Researcher: The binder covers a patch of helices and loops, mixing hydrophobic and charged side chains, on an RNA polymerase sigma factor 70 region 4 type 2 domain-containing protein from Lactobacillaceae.

The target sequence is: MVDIDINEEETAAKAREFLEVDLPKLASLADRDVTSLSSPQLSFSCSHGHSKSSDDILIDHWSADVALVAVHAAAHHIPNLNNQRDVFILTYFKGWTEKELSIKLGISRSTITRYKKSALVEFAERLDVQKRKPQHQCDWLESLIVSHN

The starting 68-residue minibinder is: MTPEEYYRIIKRFERKMPFFAEMYLRRVKYLSADFIRELIRIARERGDPIADKLEEALREREERERRR

This is the structural model for those sequences.
């Protein structure tokens, strides 16, 4: 049986959708700006003690904070050998276009596209690692890895 | 993870973290077609209206397979 062969194309697509659709909503739910994830040090922590009167709304806010911490850690553990981490962070946390990245890094847009795909796969792998760490306690967060059928 | 475990995760999130249930449902299309079919069977067996969203995900998954 072969079951741990990563489908890189599908994994990148799943991760991209999460970052483009879910991440902004997570940030909004936590009352934070996605750009705050750009910095190597996170400008916030899971902070408040919380009310036991709690509702689903309060639970969602806390869960969003926890997820954002794991996302931040995963992104900043992406290897930056070919500027992959920088490409990832500028794209998904700061909203830079491929044209802006191409100009800044002095490389073709096709190379940027390739680096983004590589970085997305790496992000998905790092997220699986980060979400299982005891201090994050967010292993309930869906894995972004897609295996070949 | 089995389809039953995946279904239970969705239902647990619906009660406590509804945004996360939506997030899970949005990603069902990345599961194998057989896995999605089993999720549909489970949801229908329990009269769960998410079966309609699961069928949509299956259609989307099958469309992607045809383009391979």
């Amino acid at each position: 049986m072969v079951d741990i062969d990563i489908n890189e194309e599908e994994t990148a697509a799943k991760a991209r959708e999460f970052l483009e659709v879910d991440l902004p909503k997570l940030a909004s739910l936590a009352d934070r700006d996605v750009t705050s994830l750009s910095s190597p040090q996170l400008s916030f922590s899971c902070s408040h003690g919380h009310s036991k009167s709690s509702d689903d709304i309060l639970i969602d806010h806390w869960s969003a904070d926890v997820a954002l911490v794991a996302v931040h850690a995963a992104a900043h553990h992406i290897p930056n050998l070919n500027n992959q981490r920088d490409v990832f962070i500028l794209t998904y946390f700061k909203g830079w276009t491929e044209k802006e990245l191409s100009i800044k890094l002095g490389i073709s847009r096709s190379t940027i596209t390739r680096y983004k795909k590589s970085a997305l796969v790496e992000f998905a792998e790092r997220l699986d690692v980060q979400k299982r760490k005891p201090q994050h306690q967010c292993d309930w967060l869906e894995s972004l890895i897609v295996s070949h059928n | 993870m089995t389809p039953e475990e995946y279904y239970r995760i969705i239902k647990r999130f619906e009660r406590k973290m509804p945004f996360f249930a939506e997030m899970y449902l949005r990603r069902v299309k990345y599961l194998s077609a057989d896995f999605i079919r089993e999720l549909i069977r489970i949801a229908r067996e329990r009269g769960d209206p998410i079966a309609d969203k699961l069928e949509e995900a299956l259609r989307e998954r099958e469309e992607r397979e045809r383009r391979r």

How do they meet?

Modeller: Every structure and binding verdict here is computed from a model, not measured. The binder's second helix lays Phe19, Phe20 and Met23 against a surface that includes target Phe18, Leu26, Leu29 and Trp140. Binder Arg26 and Arg27 pair with target Asp22.

Researcher: Each step mutates the parent, the best binder so far. What does Met17 to Arg do?

Modeller: Predicted affinity decreases, so the parent stays. This loop methionine rests against target Ile59. Adding charge may disturb that hydrophobic contact, but the variant has no reliable placement to confirm it.

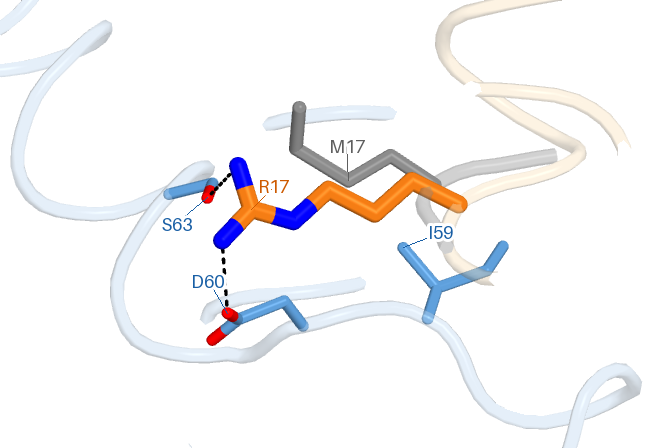
Met17 to Arg, with the old side chain gray, the new one orange, and target Ile59, Asp60 and Ser63 blue. Only one of the repeated predictions is pictured each time, with dashes for its possible hydrogen bonds; some don't hold up in repeat predictions, and the text doesn't count them.

Researcher: And Arg15 to Tyr with Arg26 to Met?

Modeller: The pair is far inferior by the score and is dropped. Arg15, in the first helix, only grazes target Asp56, while Arg26 touches target Val21 and pairs with Asp22. Methionine cannot keep that salt bridge, but the variant's pose is uncertain and neither mutation is isolated.

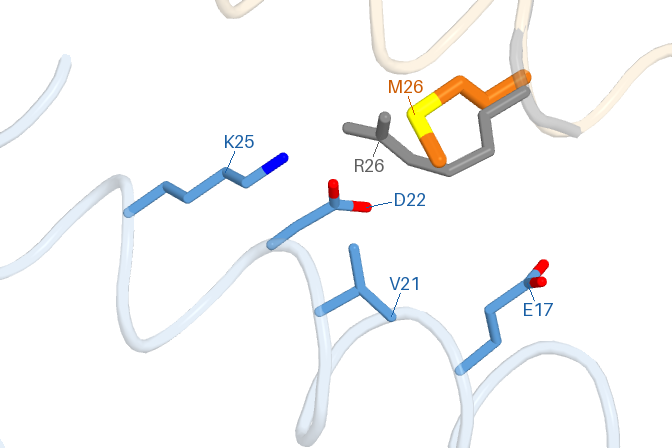
Arg26 to Met, overlaid on the parent's pose, near target Val21, Asp22 and Lys25.

Researcher: What about Met17 to Arg together with Tyr24 to Trp?

Modeller: Predicted affinity increases, and both carry forward. Arg17 keeps target Ile59, reaches Trp140 and hydrogen-bonds to Ser63. Trp24, like the tyrosine, bonds to the backbone of target Trp140 and lies against Glu142. Binder Arg61 also gains a salt bridge to target Glu10. Since Arg17 alone scores lower, the benefit presumably depends on Trp24.

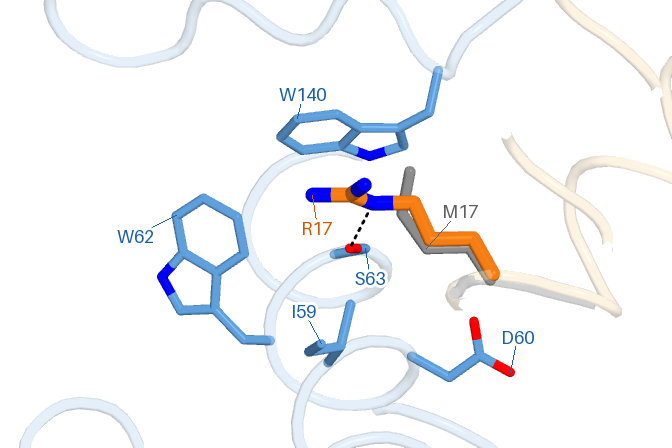
Met17 to Arg near target Ile59, Ser63 and Trp140.

Researcher: How does Arg68 to Gln fare?

Modeller: The modelled interaction gets much weaker, and the parent stands. The binder's terminal residue trades a salt bridge with target Glu10 for a hydrogen bond, and binder Phe20 loses target Ala64. These modest changes hardly explain so large a drop.

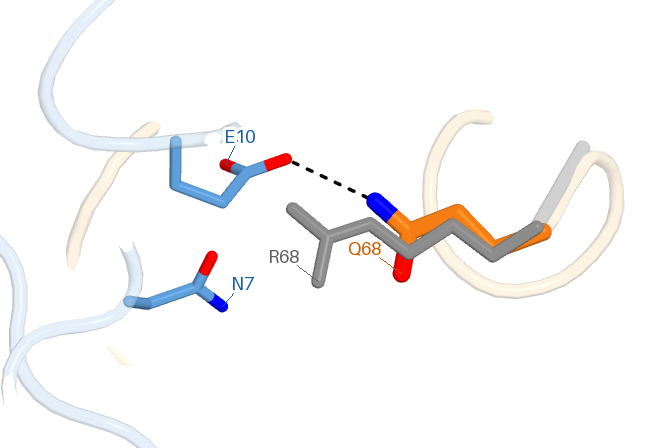
Arg68 to Gln beside target Asn7 and Glu10.

Researcher: Arg27 to Lys with Ser32 to Asp?

Modeller: This step is predicted to impair binding severely and is discarded. Lys27, in the second helix, still pairs with target Asp22 but loses arginine's salt bridge and backbone hydrogen bond to target Glu17. Loop residue Asp32 gains a hydrogen bond to target Asn149. Lysine's smaller charged group may bridge two acids less easily, though other contacts shift too.

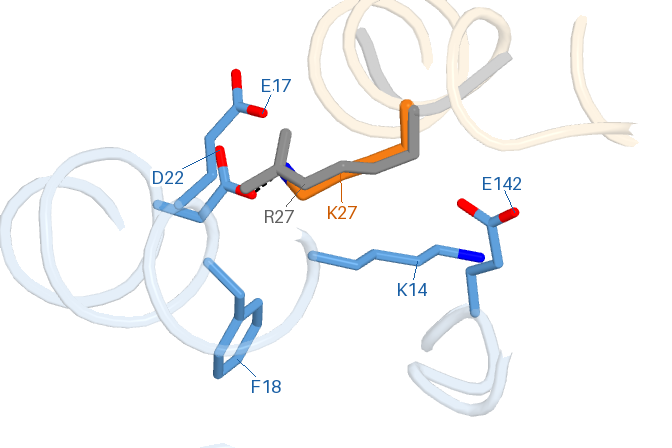
Arg27 to Lys among target Lys14, Glu17, Phe18 and Asp22.

Researcher: What happens with Phe19 to Tyr?

Modeller: Predicted affinity decreases sharply, so Phe19 stays. Its ring lies against target Lys25, Leu26 and Leu29. An added hydroxyl may be costly to bury beside leucines, although no dependable pose emerges.

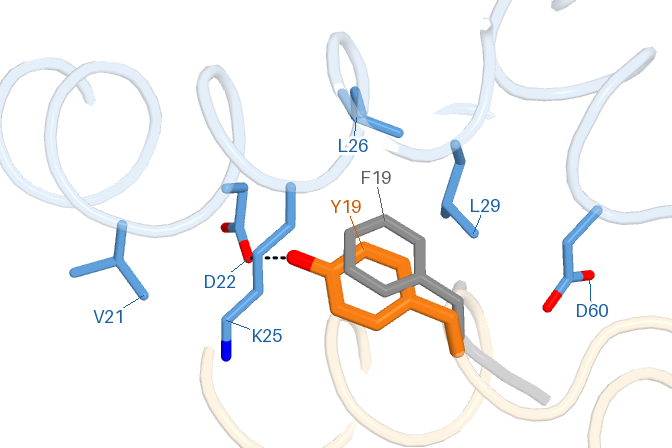
Phe19 to Tyr near target Lys25, Leu26 and Leu29.

Researcher: And Met23 to Leu with Tyr30 to Asp?

Modeller: They are predicted to diminish binding greatly, and neither is kept. Met23 fits against target Phe18, Asp22 and Leu141, while Tyr30 covers target Ala13 and Lys14 and bonds to the Ala13 backbone. Branched leucine may fit poorly, or aspartate may be too short, but the variant cannot be placed reliably.

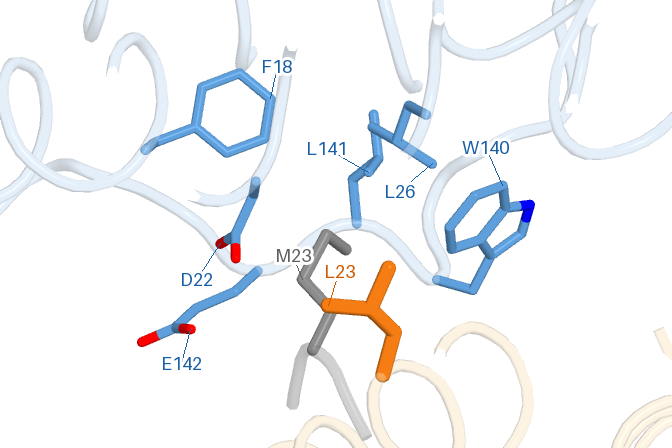
Met23 to Leu near target Phe18, Asp22 and Leu141.

Researcher: What of Phe20 to Trp?

Modeller: It is far inferior by the score, so Phe20 remains. The phenyl ring sits among target Leu26, Ser63, Ala64, Ala67 and Trp140. Tryptophan adds target Leu141 and a hydrogen bond to Ser63 but loses Ala64, while binder Arg17 loses its own bond to that serine. The bigger ring may crowd the site.

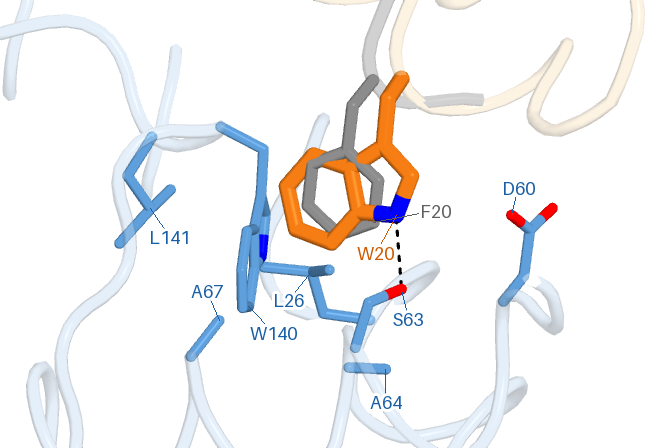
Phe20 to Trp among target Leu26, Ser63, Ala64 and Trp140.

Researcher: Arg61 to His with Arg64 to Tyr?

Modeller: The modelled interaction gets far weaker, leaving the parent unchanged. Both arginines, in the fourth helix, form salt bridges with target Glu10. Removing the two charges together may cost too much attraction, though the resulting pose is unresolved.

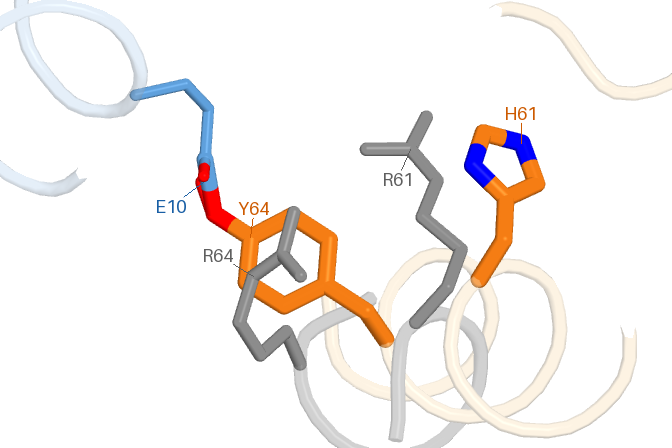
Arg61 to His and Arg64 to Tyr beside target Glu10.

Researcher: How about Arg17 to Ile with Phe19 to Glu?

Modeller: Predicted affinity decreases, and the pair is set aside. Ile17 touches target Trp62 in place of Ile59, Ser63 and Trp140. Glu19 keeps target Leu29 but loses Lys25 and Leu26. A carboxylate probably suits those leucines poorly, but either mutation could be responsible.

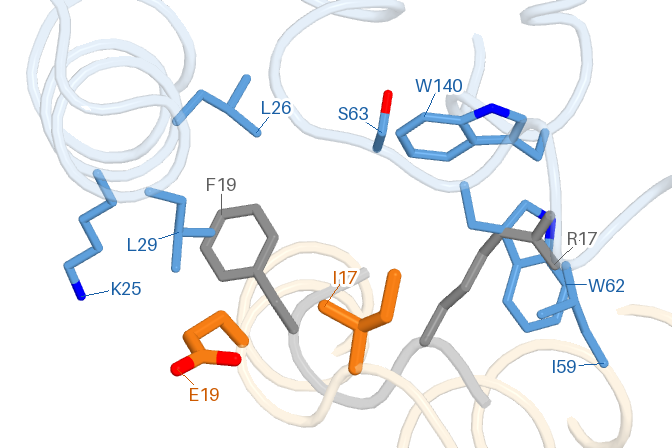
Arg17 to Ile and Phe19 to Glu near target Leu26, Leu29, Ile59 and Trp62.

Researcher: What does Phe13 to Met do?

Modeller: It is predicted to improve binding and joins the parent. This first-helix position keeps target Trp140 and gives up Asp139. Nearby, binder Lys16 gains a backbone-to-backbone hydrogen bond with target Ile59, and binder Pro18 meets target Leu58. Removing the ring may let this stretch settle against the target loop.

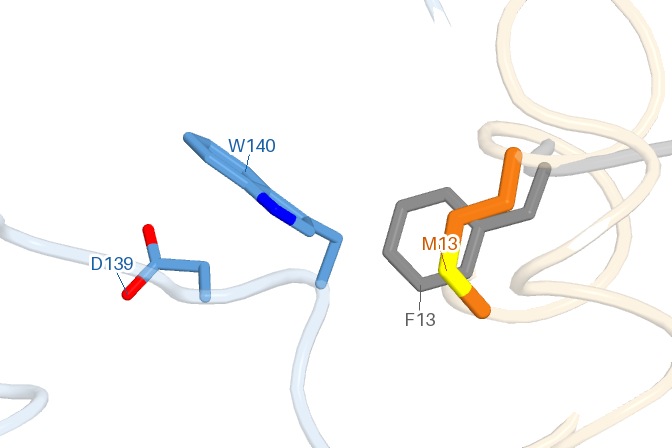
Phe13 to Met beside target Asp139 and Trp140.

Researcher: And Arg27 to Gly?

Modeller: A large decrease in predicted affinity follows, so Arg27 stays. It lies against target Lys14 and Phe18 and pairs with Glu17 and Asp22. The variant has no trustworthy pose, but glycine offers no side chain for these contacts and may also loosen the helix.

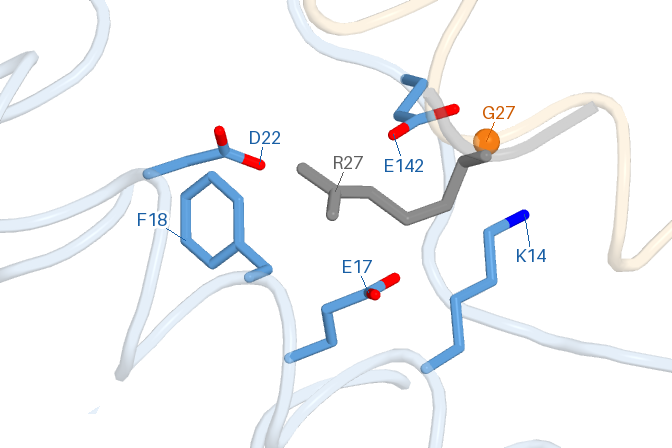
Arg27 to Gly, overlaid on the parent's pose, near target Lys14, Glu17, Phe18 and Asp22.

Researcher: What about Leu31 to Arg with Arg68 to Gln?

Modeller: The modelled interaction gets stronger, making this the parent. Loop residue Leu31 has no lasting contact, whereas Arg31 forms a salt bridge with target Glu142. Gln68 again replaces a salt bridge to target Glu10 with a hydrogen bond. Because Gln68 alone scores far lower in an earlier parent, Arg31 is the likelier source of the gain.

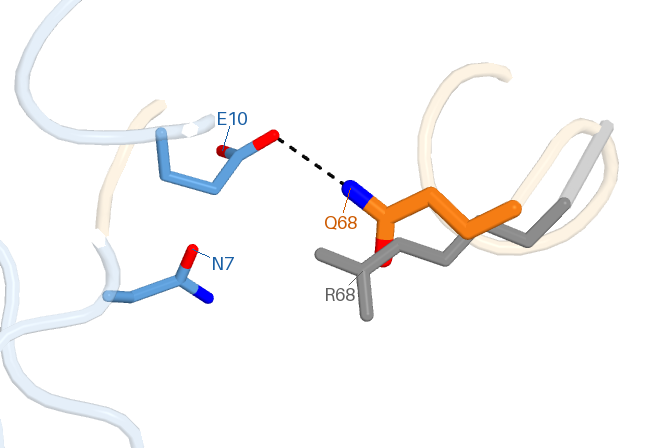
Arg68 to Gln near target Asn7 and Glu10.

Researcher: Met13 to Ile with Arg64 to Tyr?

Modeller: This step is predicted to boost binding, and both are kept. Ile13 retains target Trp140, while Tyr64 rests against target Glu10 without the former salt bridge. Binder Met23, Trp24 and Arg27 pick up target Leu26, Leu141 and Lys14, respectively. Closer seating of the second helix may explain the gain, but neither mutation can be credited alone.

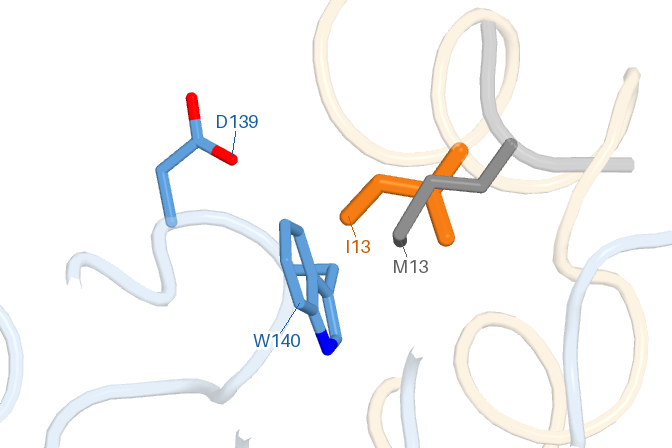
Met13 to Ile beside target Asp139 and Trp140.

Researcher: How do Arg17 to Lys and Trp24 to Ile fare?

Modeller: Together they are far inferior by the score and are dropped. Arg17 touches target Ile59 and Trp140 and bonds to Ser63. Trp24 covers target Leu141 and Glu142 and bonds to the Trp140 backbone, which an isoleucine side chain cannot do. That loss may matter, but the variant's placement is uncertain.

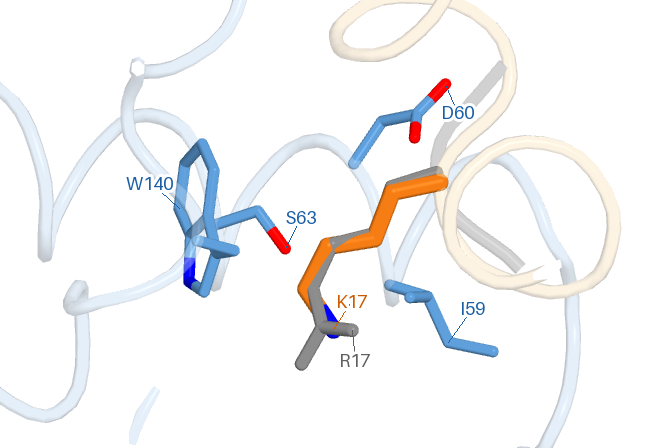
Arg17 to Lys near target Ile59, Ser63 and Trp140.

Researcher: And Tyr6 to Phe with Phe20 to Trp?

Modeller: The combination is predicted to impair binding, so the parent holds. Either ring at first-helix position 6 only brushes target Glu142. Trp20 adds target Leu141, but binder Phe19 loses its packing and backbone hydrogen bond with target Asp60, and binder Arg17 stops packing against target Ser63. Again, tryptophan seems to unsettle its neighbours.

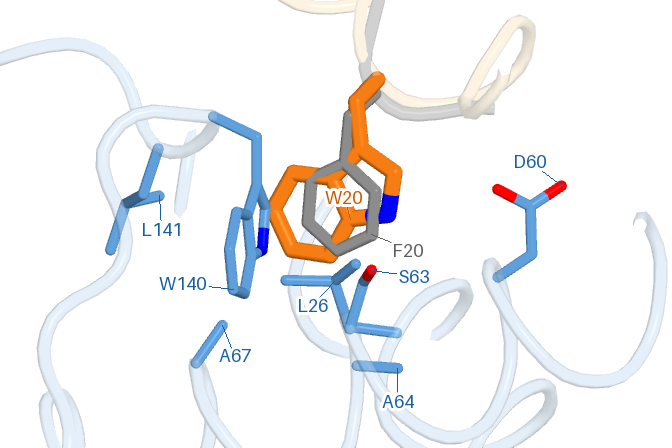
Phe20 to Trp near target Leu26, Asp60, Ser63 and Leu141.

Researcher: Phe19 to Leu with Tyr30 to Ser?

Modeller: Predicted affinity decreases steeply, and neither carries forward. Phe19 spans target Lys25, Leu26, Leu29 and Asp60, and Tyr30 covers target Ala13 and Lys14. Smaller side chains may leave both patches underfilled, though there is no reliable structure to check.

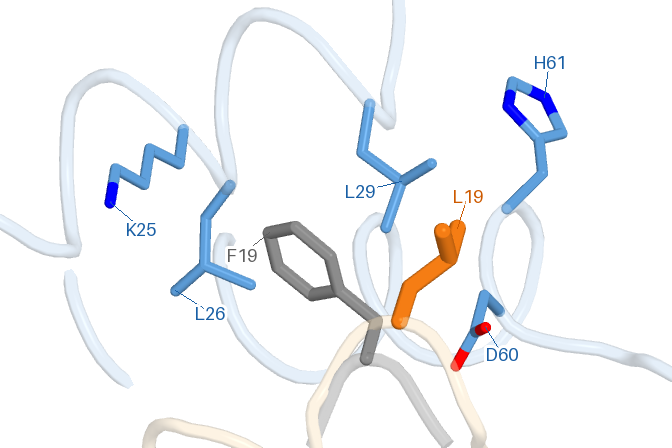
Phe19 to Leu, overlaid on the parent's pose, near target Lys25, Leu26, Leu29 and Asp60.

Researcher: What does Arg26 to Glu do?

Modeller: Predicted affinity is essentially unchanged, and the parent is retained. Arg26 pairs with target Asp22 but also sits near the positive Lys25, whereas Glu26 makes no persistent contact. The lost attraction and relieved repulsion may roughly cancel.

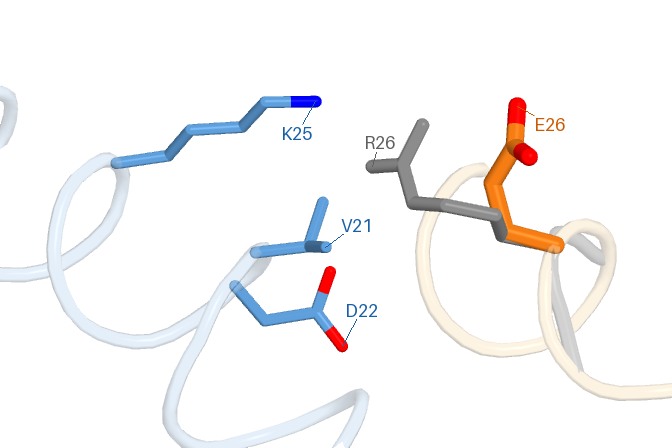
Arg26 to Glu near target Val21, Asp22 and Lys25.

Researcher: Which design is best overall?

Modeller: The one carrying Ile13, Arg17, Trp24, Arg31, Tyr64 and Gln68. It is far superior to the start by the score, and its interface is predicted with confidence.

Its sequence is: MTPEEYYRIIKRIERKRPFFAEMWLRRVKYRSADFIRELIRIARERGDPIADKLEEALREREEYERRQ

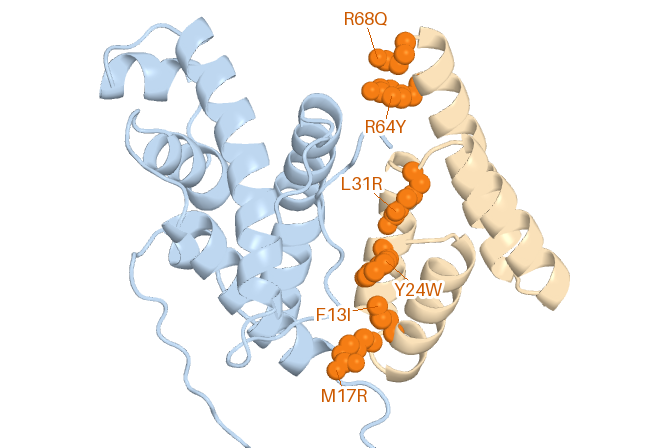
The whole final complex, with the target pale blue, the binder pale orange and side chains that differ from the start as orange spheres.

Researcher: So what does this target want from a binder?

Modeller: The predictions favor a closely fitted hydrophobic centre on the second helix: phenylalanine at 19 against target Leu26 and Leu29, and phenylalanine at 20 between target Leu26 and Trp140. They also favor flexible Met23 and the hydrogen-bonding aromatics Trp24 and Tyr30, though that evidence comes from paired mutations. An aliphatic side chain at 13 suits target Trp140, and binder Arg17 reaches target Ser63 when accompanied by Trp24.

Around this centre, they favor positive charges facing the target's acids: binder Arg27 at Asp22, binder Arg31 at Glu142 and probably binder Arg61 at Glu10. Some salt bridges are dispensable, as those from binder positions 26, 64 and 68 can go in a suitable background.

The changes to avoid, by these predictions, are added polarity at 19, extra bulk at 20, shortening Arg27 and removing the charges at 61 and 64 together. A mutation that scores poorly alone can still belong in a higher-scoring combination, as Arg17 and Gln68 show.